User: A phenylalanine in a loop offers its backbone for hydrogen bonding, beside a helix rich in acidic residues. This site belongs to a DNA-binding response regulator from Actinomycetota.

Target: MCASLLVVEDDEMISEFLVDNLRQDGHAVTVVGTVTDALVALRRTRTEIALIDVSLPDGSGLDVVRMIRSGEAGASDIGVVVVSGRGTEQDRIRAFERGVDDYIVKPFSYPELLLRTASLESRLSGRVASVLTVGSLTMDLAARAVTLDGVLIHLPGKEYELLSVLARDPNKVNMKEDLMERIWGYRNCGTRTLDSHASRLRRRLTAVADGPWVINNWSVGYSLRTVLQ

Starting minibinder: SGDDEALIAKLRRLVEEAKAGRKEEALRRAKREVRRLERLYAREGTHALKRRVRFARQVVAMLQYVKAEDYDSLFEPAKGRFERAR

Computed backbone of the complex, before any changes:
Amino acid sequence: MCASLLVVEDDEMISEFLVDNLRQDGHAVTVVGTVTDALVALRRTRTEIALIDVSLPDGSGLDVVRMIRSGEAGASDIGVVVVSGRGTEQDRIRAFERGVDDYIVKPFSYPELLLRTASLESRLSGRVASVLTVGSLTMDLAARAVTLDGVLIHLPGKEYELLSVLARDPNKVNMKEDLMERIWGYRNCGTRTLDSHASRLRRRLTAVADGPWVINNWSVGYSLRTVLQ
Amino acid sequence: SGDDEALIAKLRRLVEEAKAGRKEEALRRAKREVRRLERLYAREGTHALKRRVRFARQVVAMLQYVKAEDYDSLFEPAKGRFERAR
């Protein structure tokens, strides 16, 4: 099943490029060029994933993200990918702190963009069962459903991805640089984004069942459970 | 048409030059070709020129915004769409 996409981009050449290629790869695609038009489109049409440029003629694409995540424009949990010519660590951190699922810097790899979009789409479609179980924690990867002690837990996209990586081998220490690369696609960018997501994920799990969960092993890596219990 | 084939050949050559490390020059020349076709379309308004403008713009976007390792896999679909729009 191909996700309905909203492309928010004022440069007609890149928006035409994305529309033509994404439609050829099976997506329904709506294109807008402004913050204002993006908010209208989100309210009028069903959008599963938004590809948003930060620099728009009437403001920042991050304001669109804020309005999405607050529930003021469309469903608050839609997939959000920022596509931007700005690629500093601070730019990416700022975006991820606002709930962006992915940050792609121009020039980009189109196959990688397509794969990242497909990953978000797969989580939304939910029909092919693959189940990870760690004690009373259960992840149904097809349905993108997480339960702990029978309690459903809602996780934002990157927290969910982090949990899924850790849950595959719960006692393995996953090196922070490897996690940054696997989940955010970056190396040598520092780990502040990972550390904040790990902290939030830990809080959500601990609110339901006693831990320890999401263990920072000697500040070099994360595991789901204590390696030295 | 011969004009379509000439455009395909020109743009493919620019893509190959960009892959060979001359991206900035190839991009400038691709943008010049877009402007040339846009001026022709503004004067003549033919369906053929509209198709050529769109194809050339796809190649400019590719060169400007996409990594070089993807150029071949993106050029061929763009060429296909251009040919089907006849």

How do they meet?

Model: The binder's third helix lies along target residues E12 to D20, its next loop meets that phenylalanine, F108, and its fourth helix reaches target Y110 and Q24. All structures and binding outcomes here are computed predictions, not measurements.

User: What does K23A/R54E do to the binder?

Model: K23, in the second helix, has no lasting target contact, while R54 rests against target E16 and forms a salt bridge with D20. Predicted binding is much weaker, and no reliable pose emerges. Glutamate probably repels those acids, though K23A may contribute.

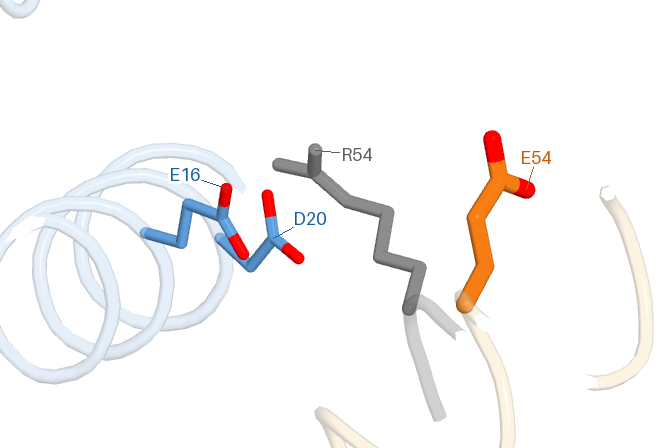
R54E is overlaid on the parent pose near target E16 and D20, with the old side chain gray, the new orange and target residues blue. Here and below, any dashes link polar atoms that lie close in one sampled model; the discussion ignores those that don't recur across predictions.

User: And Y65F/K67P?

Model: Y65 hydrogen-bonds to target D11 and touches I14 and K106, K67 lies against target P107 and F108, and both pair with F108's backbone. Predicted affinity is far lower. F65 loses D11 and K106, and P67 loses P107 and its backbone bond. The missing hydroxyl or proline's lack of an amide hydrogen could be responsible.

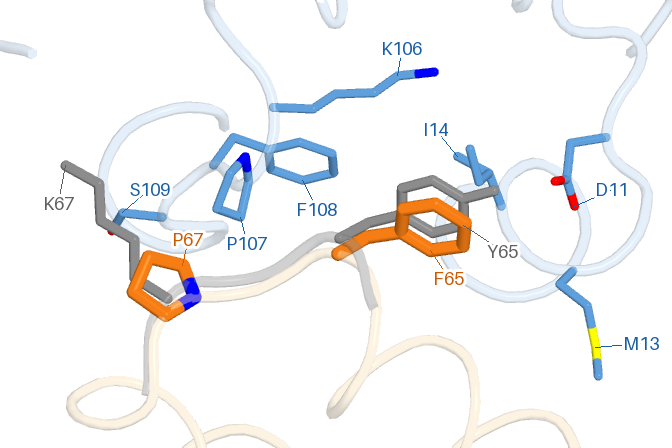
Y65F/K67P is shown with target D11, I14, K106, P107 and F108.

User: What about K67E/E69D?

Model: K67 contacts target P107 and F108, whereas E69 has no consistent partner. This variant is expected to be a weaker binder. E67 keeps the backbone bond but shifts from P107 to S109, possibly a poorer fit, although the mutations aren't separated.

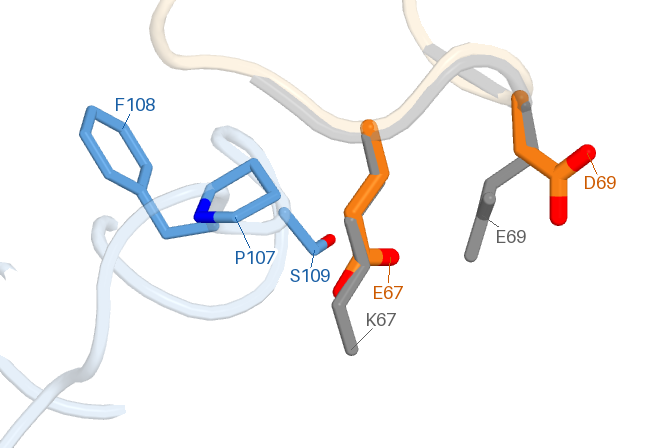
K67E/E69D appears with target P107, F108 and S109.

User: How does D70A fare?

Model: D70, in the fourth helix, hydrogen-bonds to target S109 and the backbone of Y110, and touches P111. The mutation is predicted to be harmful. Alanine retains only P111, so the lost bonds are the likely cost.

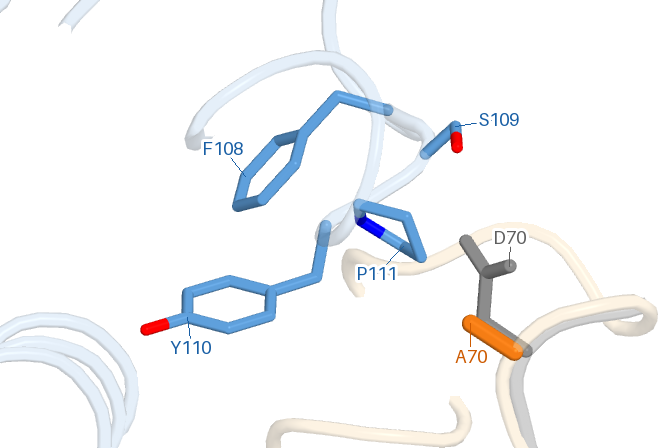
D70A is shown beside target S109, Y110 and P111.

User: And K67L?

Model: This replaces the loop lysine lying against target P107 and F108. The variant is predicted to bind much more weakly. It cannot be placed reliably; perhaps branched leucine fits worse than a slender, flexible lysine.

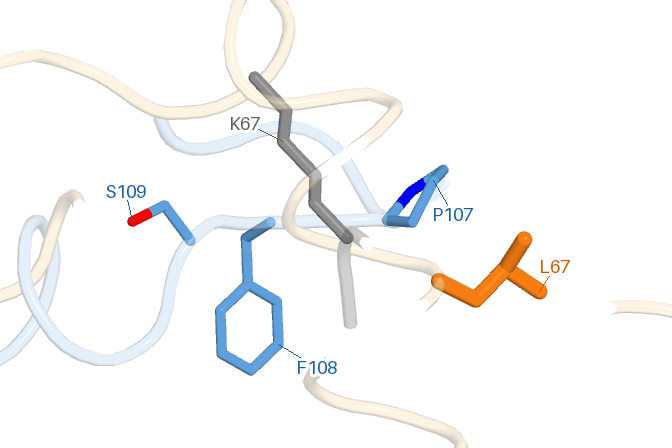
K67L is overlaid on the parent pose near target P107, F108 and S109.

User: What happens with R57K/L74R?

Model: R57 forms salt bridges with target E12 and E16 and touches M13, while L74 covers target F17 and Y110. Predicted binding is far weaker. K57 loses E16, and R74 keeps its aromatic neighbours and adds a hydrogen bond to target N21. Either the lost bridge or a charge on that nonpolar patch may explain it.

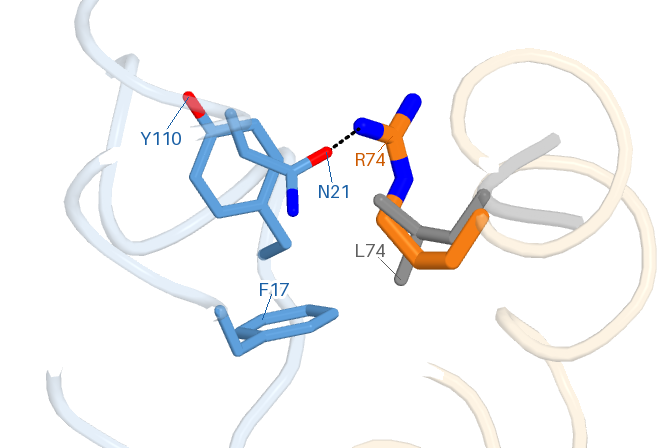
L74R is shown among target F17, N21 and Y110.

User: And F55L/V66T?

Model: F55, in the third helix, makes no persistent target contact, and V66, in the loop, touches target F17 and F108. Predicted binding is stronger, and this becomes the parent sequence, the basis for further mutations. T66 touches only F17, L55 stays off the interface, and binder Y65 loses its packing against target D11. These contacts don't explain the gain, and neither mutation can be credited alone.

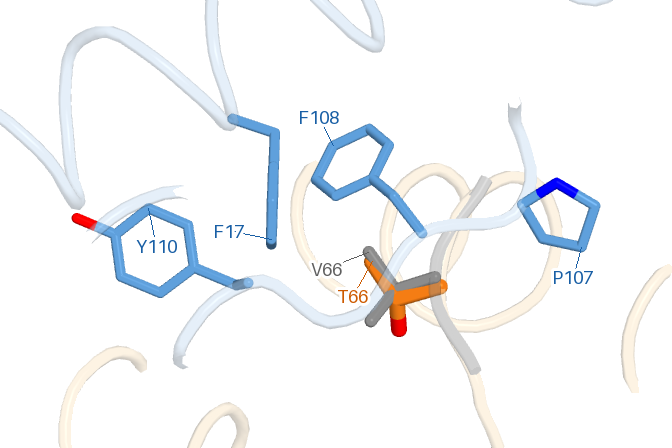
V66T appears with target F17, P107, F108 and Y110.

User: What does K67L do in this background?

Model: K67 still meets target P107 and F108. Predicted affinity is again much lower, with no dependable pose, suggesting that leucine suits neither version of the loop.

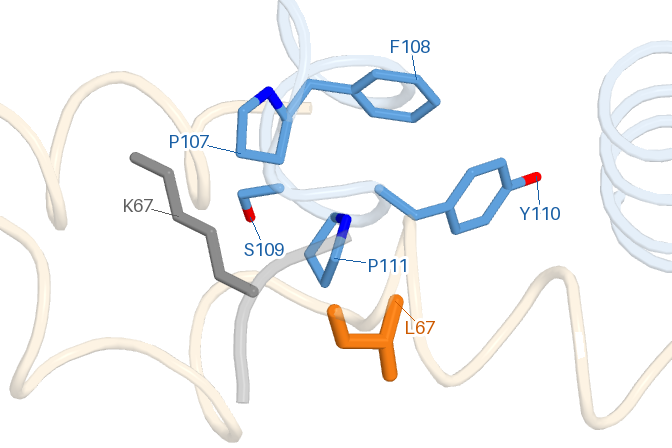
K67L is overlaid on the parent pose beside target P107 through P111.

User: How about R54H?

Model: In the parent sequence, R54 pairs with target D20. The mutation is predicted to be harmless, with binding about unchanged, and isn't kept. H54 hydrogen-bonds to D20 while binder R81 gains a salt bridge to it, which may compensate.

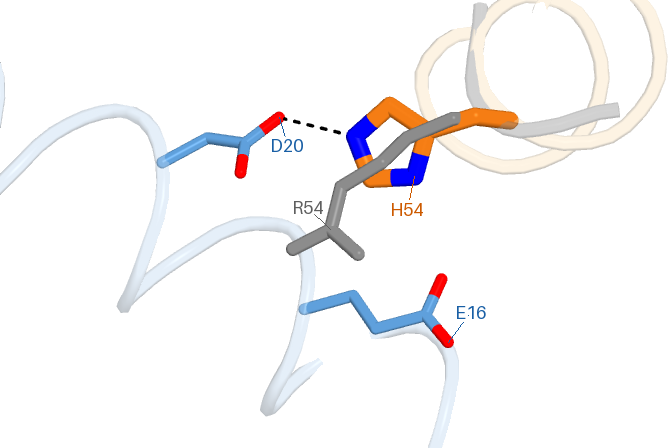
R54H is shown with target E16 and D20.

User: And R57L?

Model: R57 reaches from the third helix to target E12, M13 and E16. A much weaker binder is expected. Leucine only grazes M13 and E16, and although binder Y65 gains contact with M13, losing the salt bridges probably dominates.

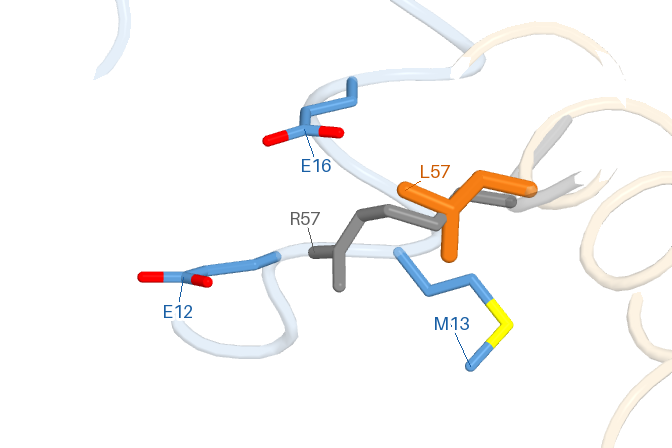
R57L appears beside target E12, M13 and E16.

User: What does M62R/Y65F do?

Model: M62 brushes target F17, and Y65 hydrogen-bonds to target D11 and touches I14 and K106. Predicted binding is much weaker. R62 settles against F17, while F65 touches D11, M13 and I14 but loses K106 and the D11 bond. Binder D70 also lets go of its bond to target S109. The missing hydroxyl is again a suspect, though not isolated.

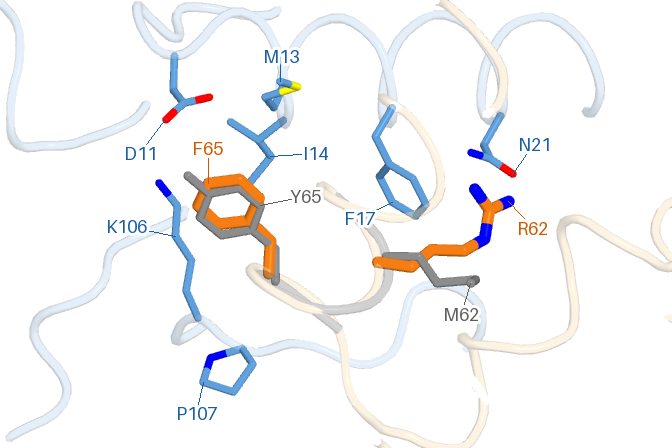
M62R/Y65F is shown with target D11, M13, I14, F17 and K106.

User: And T66W?

Model: T66 sits against target F17. This variant is predicted to bind far more weakly. No trustworthy pose results, plausibly because tryptophan is too bulky for this loop position.

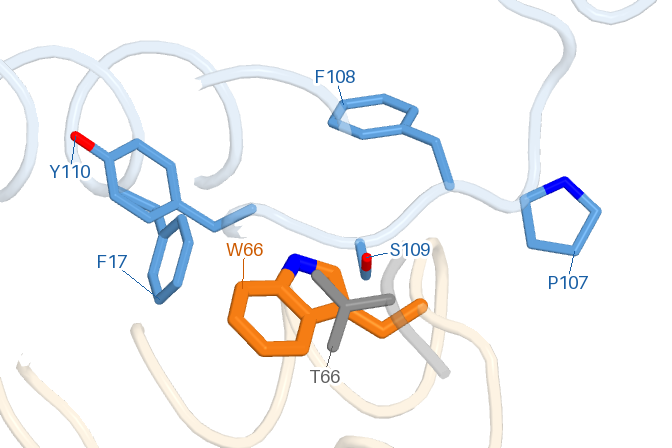
T66W is overlaid on the parent pose near target F17, F108 and Y110.

User: What about R81E?

Model: R81, in the fourth helix, touches target D20 and hydrogen-bonds to Q24. The mutation is predicted to be very harmful. E81 merely skims Q24, and binder Q58 loses its bond to target E16's backbone. Repulsion from D20 is a likely cause.

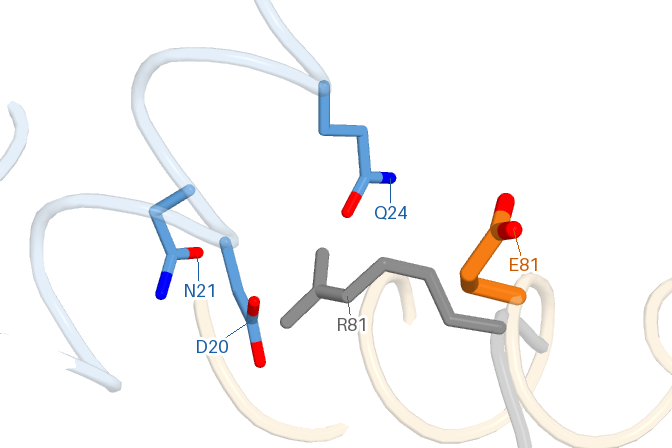
R81E appears with target D20, N21 and Q24.

User: How does M62L/Q64L fare?

Model: These third-helix residues only brush target F17 and P107, respectively. Predicted affinity is far lower. The leucines make similarly faint contacts, but binder Q58 loses its bond to target E16's backbone, and binder R81 leaves target D20. The helix may shift; the local contacts explain little.

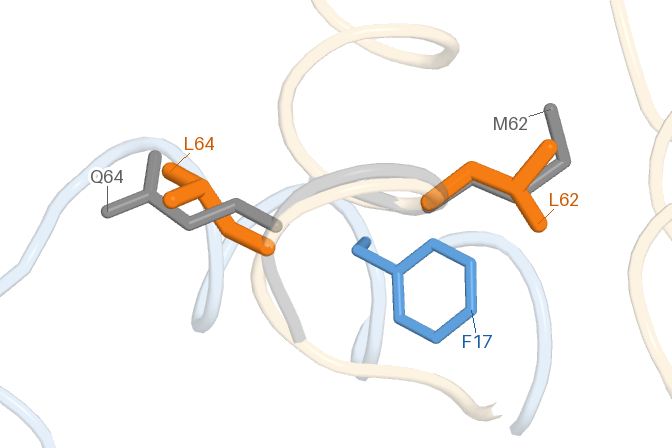
M62L/Q64L is shown with target F17.

User: And P77G?

Model: P77, within the fourth helix, hardly reaches target Q24. The variant is predicted to bind more tightly and becomes the parent sequence. G77 is just as peripheral, while binder Y65 regains its packing against target D11. Removing a proline may let the helix settle better.

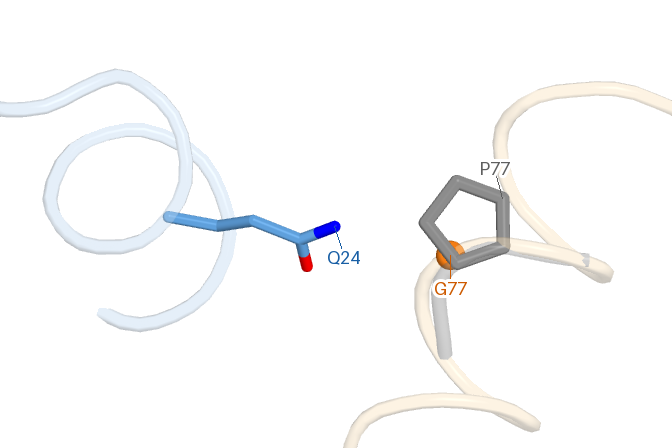
P77G appears near target Q24.

User: What happens with D70E?

Model: D70 now hydrogen-bonds to target S109 and rests against S109 and P111. Predicted binding is much weaker. E70 keeps all this and adds a bond to target Y110's backbone, so the contacts don't explain the drop. Its extra length might strain the fit.

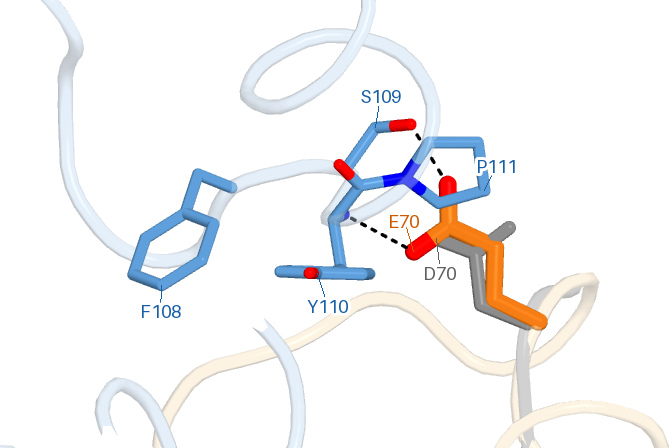
D70E is shown beside target S109, Y110 and P111.

User: Which design is best overall?

Model: The one carrying F55L/V66T/P77G, whose predicted affinity is far higher than the start's, with a confidently modelled interface.

Its sequence: SGDDEALIAKLRRLVEEAKAGRKEEALRRAKREVRRLERLYAREGTHALKRRVRLARQVVAMLQYTKAEDYDSLFEGAKGRFERAR

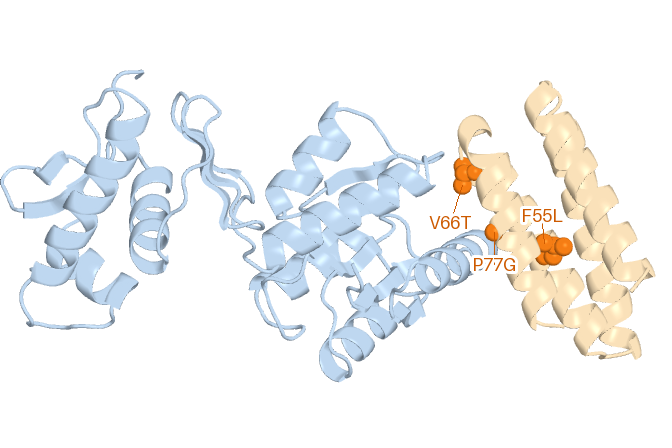
The whole final complex shows the target pale blue, the binder pale orange and the side chains changed by F55L/V66T/P77G as orange spheres.

User: What does this target want from a binder?

Model: The predictions favor positive or hydrogen-bonding side chains along the target's acidic helix: binder R57 for E12 and E16, Q58 and arginine or histidine at 54 for D20, and R81 for D20 and Q24. Nonpolar binder residues V60, A61 and L74 cover the patch formed by target M13, F17 and Y110.

At the target's loop, they favor binder Y65 and K67 pairing with F108's backbone, the tyrosine hydroxyl reaching target D11, and a small residue such as threonine between them. Opposite target S109, aspartate at binder position 70 is preferred to alanine or glutamate, and glycine is preferred to proline at 77.

In the binder, the predictions argue against acids facing target D20, leucine at 57 or 67, and tryptophan at 66. Phenylalanine at 65, proline or glutamate at 67, arginine at 74 and changes at 62 and 64 also look unfavorable, though that evidence comes only from paired mutations.